# Nanobody design against the Haemophilus influenzae acetolactate synthase small subunit

Target sequence: MRRILSVLLENESGALSRVVGLFSQRAFNIESLTVAPTDDPTLSRMTIEAVGDAQALEQIEKQLHKLVDVFKVVNLSEQEHIEREIVLAKVRAVGSSRDEIKRLADIFRGQIVDVTPKSYTIQLSGTNDKVDAFISALKEETTLLEIVRSGLISVSRGEKNIL

Starting nanobody, numbered sequentially rather than by an antibody scheme: EVQLVESGGGVVQPGGSLRLSCAASGFTSEKNIMYWYRQAAGIERELIASITNRGTIYYVDSVKGRFTISRDNSENTMYLQMNSLRAEDTGLYYCARIDFYPSPSNPTGTEEILYWGQGTLVTVSS

Computed backbone of the complex, before any changes:
Amino acid sequence: MRRILSVLLENESGALSRVVGLFSQRAFNIESLTVAPTDDPTLSRMTIEAVGDAQALEQIEKQLHKLVDVFKVVNLSEQEHIEREIVLAKVRAVGSSRDEIKRLADIFRGQIVDVTPKSYTIQLSGTNDKVDAFISALKEETTLLEIVRSGLISVSRGEKNIL
Amino acid sequence: EVQLVESGGGVVQPGGSLRLSCAASGFTSEKNIMYWYRQAAGIERELIASITNRGTIYYVDSVKGRFTISRDNSENTMYLQMNSLRAEDTGLYYCARIDFYPSPSNPTGTEEILYWGQGTLVTVSS
Repeated sequence: MRRILSVLLENESGALSRVVGLFSQRAFNIESLTVAPTDDPTLSRMTIEAVGDAQALEQIEKQLHKLVDVFKVVNLSEQEHIEREIVLAKVRAVGSSRDEIKRLADIFRGQIVDVTPKSYTIQLSGTNDKVDAFISALKEETTLLEIVRSGLISVSRGEKNIL
Repeated sequence: EVQLVESGGGVVQPGGSLRLSCAASGFTSEKNIMYWYRQAAGIERELIASITNRGTIYYVDSVKGRFTISRDNSENTMYLQMNSLRAEDTGLYYCARIDFYPSPSNPTGTEEILYWGQGTLVTVSS
């Protein structure tokens, strides 16, 4: 089962370690973990994408609520939500492949953000499926030199907010 | 019934000091954040400082180094010590508090409620 958890926690040293520690004690795959301060700098928002047994994931949600550093936990997977990540893909771009890579970037609505005589770096934002499709398409045209993904961020759809 | 009551506002010369208090009564949540906001005439309310129940503090740049937020959880009171006051610090100062509660209908859910005080006026003038 895949679950997207949004966690509001105190922006203080040690808080992140306690949250991550709950996951390291169980047999889970953390597919993505992102954290950044909110508009209130005393608070950080963490987005956790995890895959595991449904009952184990429910227990972790309950344990998260009990941490003194954690103000709020929301299971975004159980509601309408938007999810996105950003990728920076550095690829070999020499000769005629430079034009083909530029066309692929345009098709996916990505941006070339760095150019050297032998390489392009392309920025793309989207769902995991869009990013995966883009990486697959690049592999067919050239050598991937470096792929860096931000991890998932997510918000609920509509007028609801998580804070 | 819950209540936030600000006090300590007044008229002060530039360079002077004031100490604001916010008395919180009737609140039961240990997971909460308290805020000071200010509102100058014709401007939207702006956050100036915040403090969590565990003492994590934030200041906006314009007050950093001049203002000190603190709280005394045993007295349920938050303070704002304002030093080196300037004319642009003039405004209505509001205490705000957000409390987080377990959801009564969802044991893994959380709900939050935002509360506001009535405000206390600070005037910095010659």

All structures and binding effects described here are model predictions, and experiments might show something different.

1. G109E+E112H slightly outperforms the starting design in silico and becomes the running best. In the binder's CDR3, Glu112 forms a salt bridge with target Lys72, whereas His112 hydrogen-bonds to that lysine and also rests against target Leu163. Binder position 109 only grazes the target before and after. The added nonpolar contact may explain the gain, but the two substitutions are not separated.

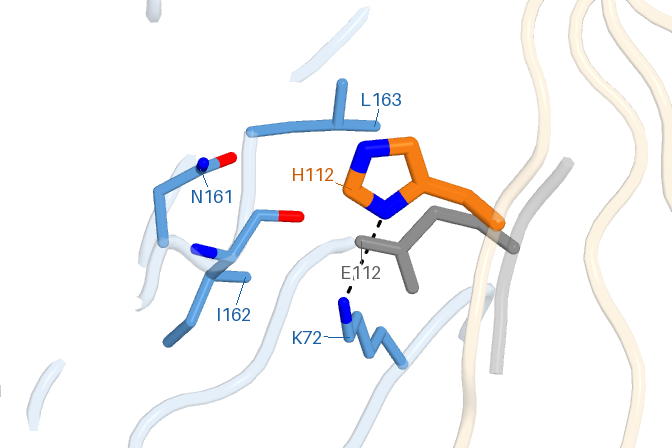
E112H, with the old side chain in gray, the new one in orange, and target Lys72, Asn161, Ile162 and Leu163 in blue. Here and below, any dashes link polar atoms that lie close in one sampled model; the text goes by what most predictions agree on, which may be fewer bonds.

2. R54T+H112N reduces predicted binding and is not kept. In CDR2, Arg54 forms salt bridges with target Glu10 and Asp69 and touches Val68, though it lies near the like-charged target Arg18. Thr54 contacts only Glu10, to which it hydrogen-bonds. Asn112 keeps the bond to target Lys72, but both it and binder Ile98 are out of contact with target Leu163. Either site could account for the decline.

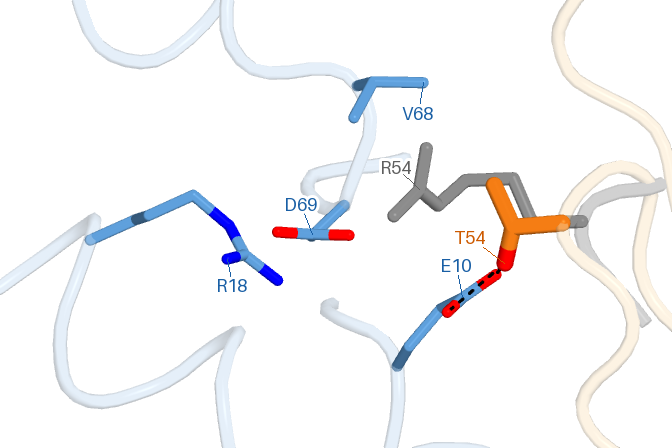
R54T beside target Glu10, Arg18, Val68 and Asp69.

3. Y58H is predicted to be neutral, so the running best stays. Either ring at this CDR2 position lies against target Pro41, which suggests that the contact does not need tyrosine. Among the changes elsewhere, binder Ser50 gains a hydrogen bond to target Asp40, while binder Phe100 loses touch with target Leu163.

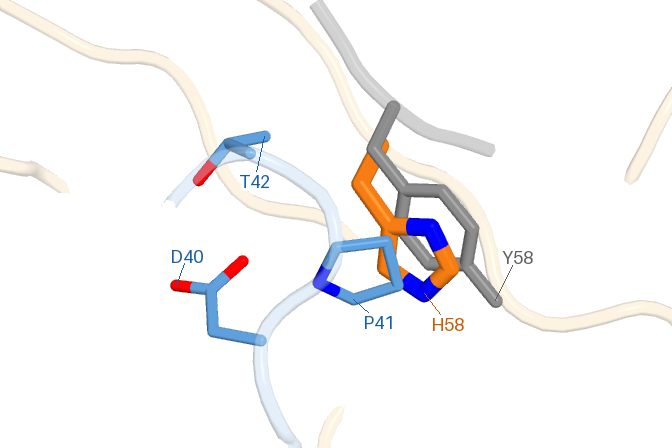
Y58H beside target Asp40, Pro41 and Thr42.

4. R54M+T56N ranks worse and is dropped. Met54 preserves the packing against target Glu10 and Val68 but cannot form arginine's salt bridges. Nearby in CDR2, Asn56 retains threonine's hydrogen bond to Glu10, adds bonds to the target backbone at Asn11 and Thr42, and touches Glu12. These additions may not make up for having a nonpolar residue 54 beside acidic groups.

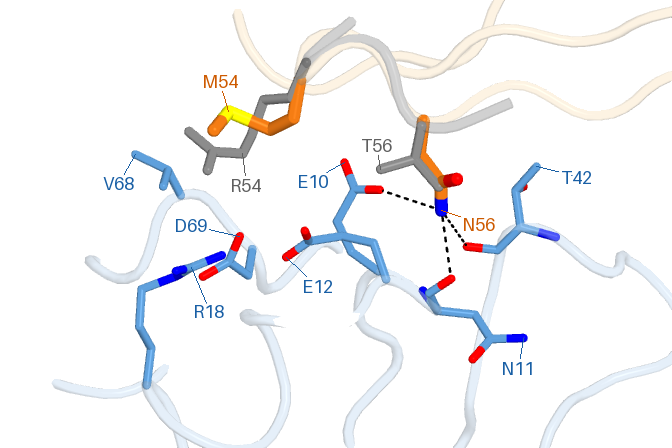
R54M and T56N among target Glu10, Asn11, Glu12, Thr42, Val68 and Asp69.

5. R54M+Y58Q underperforms in silico, leaving the running best in place. The substitutions remove the charge that pairs with target Glu10 and Asp69 and the ring that meets target Pro41. The variant cannot be placed reliably on the target, so its new contacts are unknown.

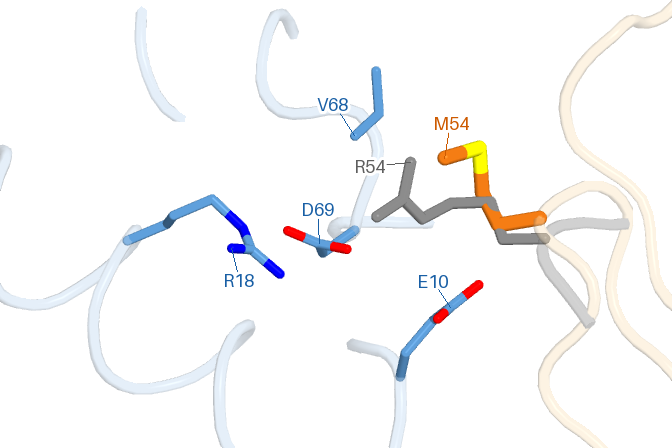
R54M with target Glu10, Arg18, Val68 and Asp69.

6. With I33L+Y58F, predicted binding is essentially unchanged, and neither is adopted. Leu33 in CDR1 covers target Leu43 and Phe71 as isoleucine does, and Phe58 still meets target Pro41. Both conservative substitutions preserve their nonpolar contacts, and the tyrosine hydroxyl again appears dispensable.

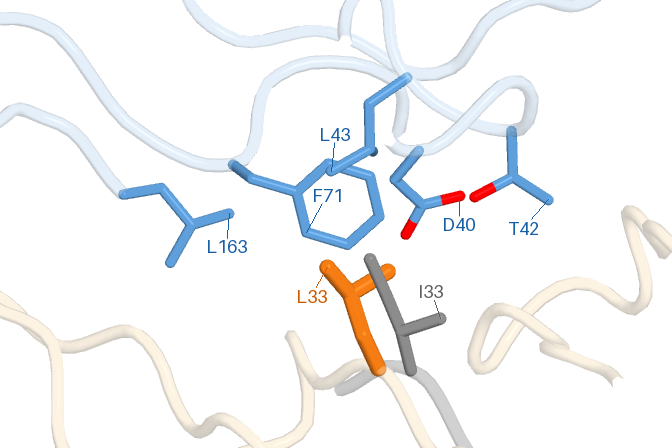
I33L with target Asp40, Thr42, Leu43, Phe71 and Leu163.

7. N32V+T110K ranks about level with the running best and is set aside. CDR1 residue 32 only brushes target Phe71, whether it is asparagine or valine. In CDR3, Thr110 sits against target Lys72, while Lys110 makes only glancing contact with target His65, Phe71 and Lys72. The threonine's packing therefore seems to matter little here, unless the two substitutions offset each other.

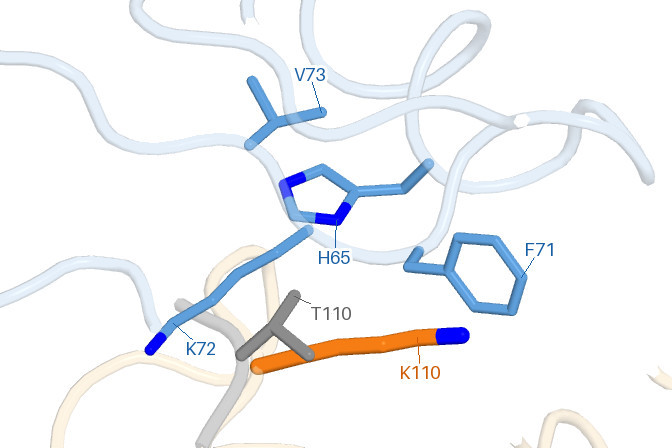
T110K near target His65, Phe71, Lys72 and Val73.

8. R54T+Y58H improves predicted binding, and both are carried forward. Thr54 gives up the salt bridges but hydrogen-bonds to target Glu10 and touches Val68, while His58 stays on target Pro41. The target loop around that proline gains partners: binder Ile33 meets its Thr42, binder Ser50 hydrogen-bonds to the same residue, and framework Leu47 reaches Pro41. Because Y58H alone is neutral in step 3, the gain points to Thr54, at least alongside His58. A compact polar residue may let this face of the binder settle against the loop. In hindsight, H112N becomes the likelier liability in step 2.

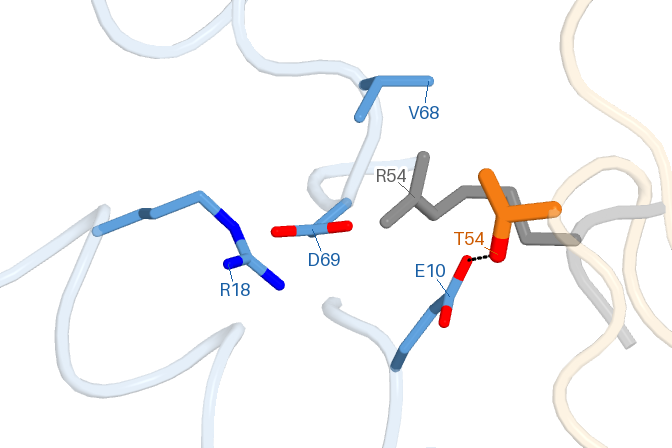
R54T and the surrounding target residues Glu10, Arg18, Val68 and Asp69.

9. E30D+N32S is predicted to be strongly deleterious and is discarded. In CDR1, residue 30 has no stable target contact in either form, and residue 32 still only skims target Phe71, so direct contacts do not explain the result. Binder Ile33, Tyr35 and Leu47 lose their packing against target Thr42, Asp40 and Pro41, respectively, which may reflect an indirect change in CDR1 shape.

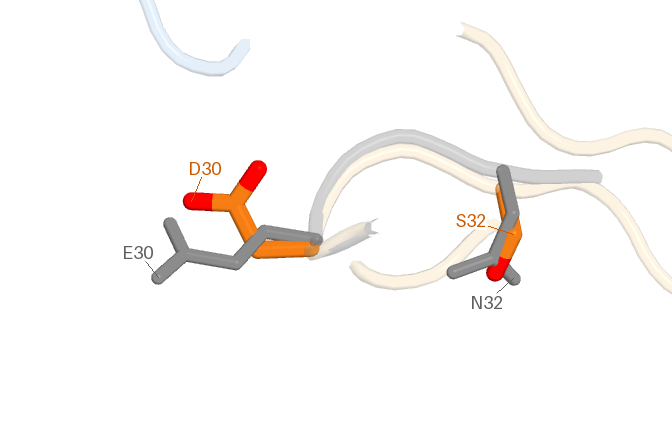
E30D and N32S, with no target residue close enough to be drawn.

10. N32S+N106S ranks far worse, and the running best stands. Residue 106 in CDR3 makes no lasting contact before or after, and Ser32 remains at the fringe of target Phe71. Target Thr42 loses its contacts with binder Ile33 and Ser50, although binder His58 now reaches it. Ser32 is common to this decline and the previous one, making it a suspect, but it is not tested alone.

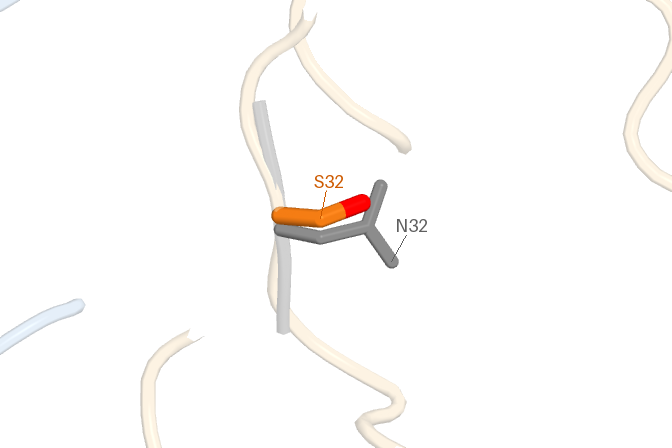
N32S, with no target residue within drawing distance.

11. T54R+E109G is predicted to bind much more weakly and is not retained. Both substitutions restore starting residues. Arg54 regains its salt bridges to target Glu10 and Asp69, along with its proximity to Arg18, while binder Ile33, Tyr35 and Leu47 lose packing on the target's Asp40 to Thr42 loop. Residue 109 grazes target His65 and Val73 either way. Arginine is thus the more visible culprit, though a flexible glycine in CDR3 could also contribute.

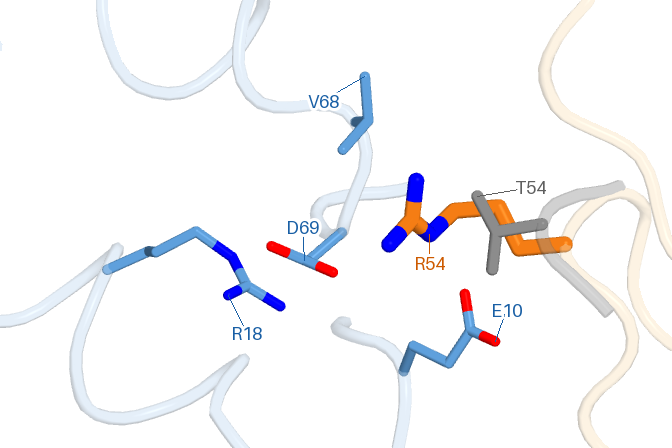
T54R facing target Glu10, Arg18, Val68 and Asp69.

12. I33F+E109V underperforms by a wide margin in silico and is rejected. In the running best, Ile33 fits against target Thr42, Leu43 and Phe71, whereas Glu109 is peripheral. A phenyl ring may be too bulky at position 33, but no dependable binding arrangement emerges to check this, and Val109 cannot be ruled out.

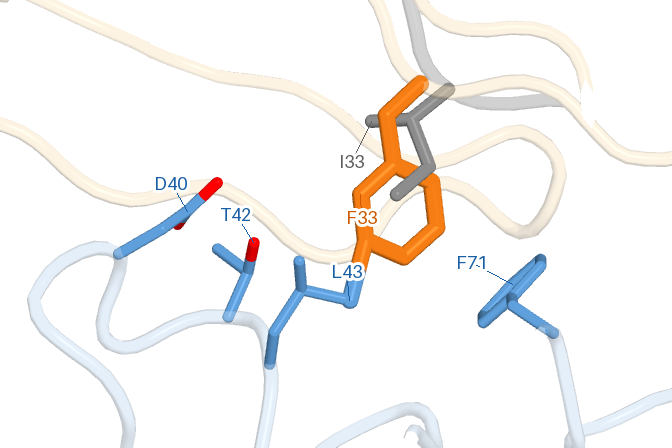
I33F with target Asp40, Thr42, Leu43 and Phe71.

13. S50N+T108N sharply reduces predicted binding, so neither is kept. In CDR2, Asn50 retains serine's hydrogen bond to target Thr42 and adds one to Asp40, but no longer packs against Thr42. In CDR3, Asn108 keeps a backbone hydrogen bond to target His65 and gains contact with Lys62. Meanwhile binder Ile33, Tyr35 and Leu47 again lose packing on the target's Asp40 to Thr42 loop. The larger residue 50 may hold that loop away, at a cost the added bond does not repay.

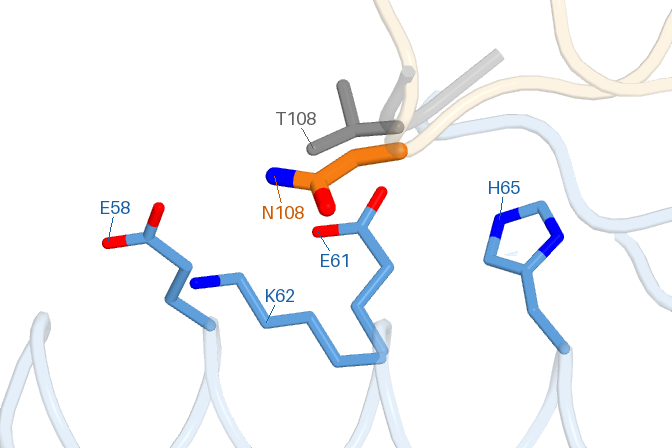
T108N near target Glu58, Glu61, Lys62 and His65.

14. I98L is predicted to be beneficial and joins the running best. Ile98 in CDR3 lies against target Leu163, which Leu98 hardly reaches. Binder His112 gains packing against target Lys72, but binder Thr108 and Thr110 lose their hydrogen bonds to target His65, and binder Thr52 leaves target Phe71. The gain belongs to this single substitution, yet the contacts do not readily explain it.

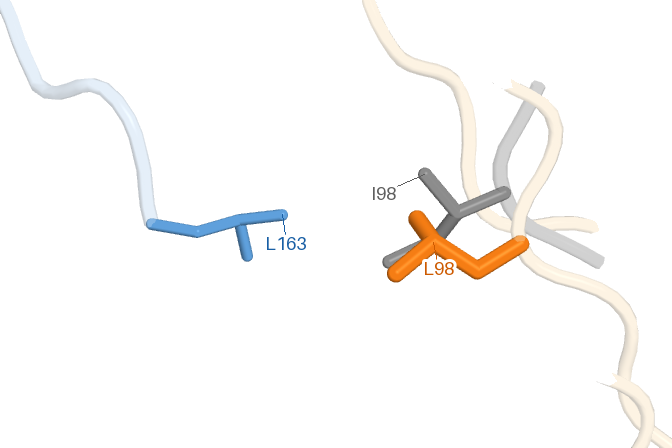
I98L beside target Leu163.

15. I33L+H112I ranks far below the running best and is dropped. Leu33 keeps contact with target Leu43 and Phe71 but misses Thr42, and binder Leu47 and Ser50 also lose contacts with that target loop. Ile112 still lies against target Lys72 and Leu163, but its side chain cannot make histidine's hydrogen bond. The tolerance of Leu33 in step 6 casts suspicion on Ile112, although Ile33 has since acquired its Thr42 contact and may now be harder to replace.

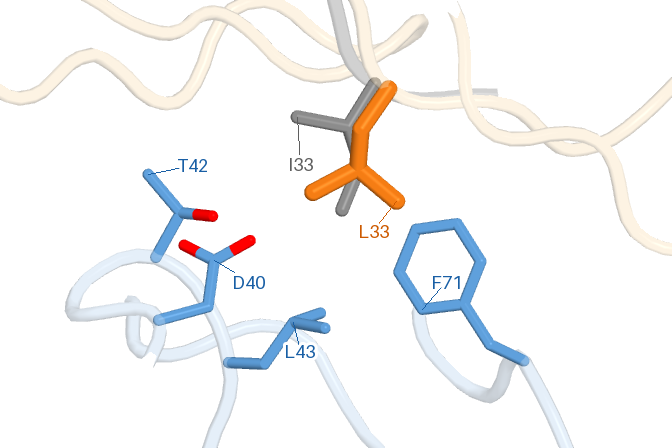
I33L beside target Asp40, Thr42, Leu43 and Phe71.

16. T54K leaves predicted binding about the same, and Thr54 is retained. Lys54 exchanges threonine's hydrogen bond to target Glu10 and contact with Val68 for salt bridges with target Glu10, Glu12 and Asp69. Like arginine, it lies near target Arg18, so charge repulsion alone is unlikely to explain the poorer showing of Arg54. Side-chain shape may matter as well.

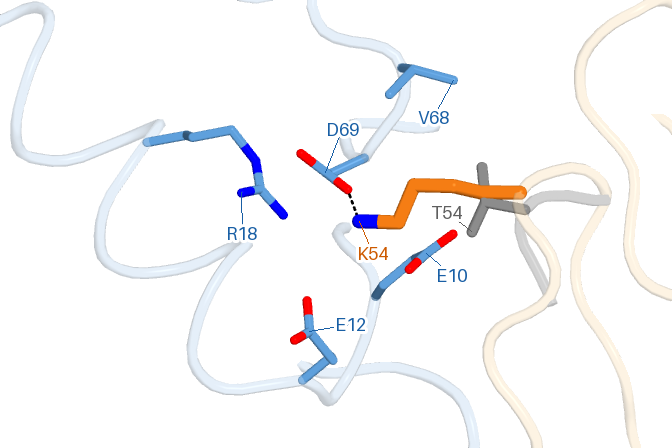
T54K among target Glu10, Glu12, Arg18, Val68 and Asp69.

The best design overall comes from step 14 and carries R54T+Y58H+I98L+G109E+E112H. It ranks far better than the starting nanobody in silico, and its interface is predicted with moderate confidence.

Final sequence: EVQLVESGGGVVQPGGSLRLSCAASGFTSEKNIMYWYRQAAGIERELIASITNTGTIHYVDSVKGRFTISRDNSENTMYLQMNSLRAEDTGLYYCARLDFYPSPSNPTETEHILYWGQGTLVTVSS

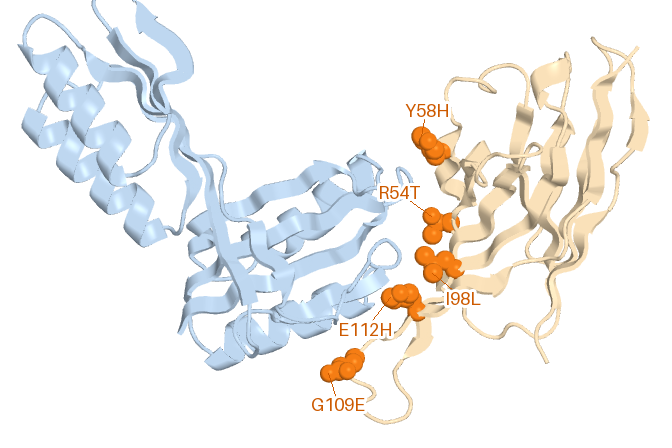
The final complex, with the target in pale blue, the binder in pale orange and the side chains that differ from the start as orange spheres.

Against this target, the predictions favor a nonpolar center, with binder Ile33 on target Thr42, Leu43 and Phe71, and binder Phe100 on target Leu8, Phe71, Lys72 and Leu163. Beside it, binder Lys31 hydrogen-bonds to the target backbone at His65, Leu67 and Val70, and binder Tyr35 bonds to target Asp40. Lys31, Tyr35 and Phe100 are never varied, so their value is inferred from contacts alone.

Around target Glu10, the favored design presents hydrogen-bonding threonines at binder positions 52, 54 and 56, with lysine an equal alternative at 54. The target's Pro41 and Thr42 appear best served by a small serine at binder position 50, a ring at 58 and framework Leu47. In CDR3, the predictions prefer leucine at 98 and histidine at 112, which can both bond to target Lys72 and pack against Leu163.

The predictions argue against arginine or methionine at binder position 54, phenylalanine at 33, asparagine at 50, serine at 32, and asparagine or isoleucine at 112, although each is judged only from paired substitutions. More broadly, they favor preserving close packing on the target's Asp40 to Thr42 loop over adding hydrogen bonds or salt bridges at its expense.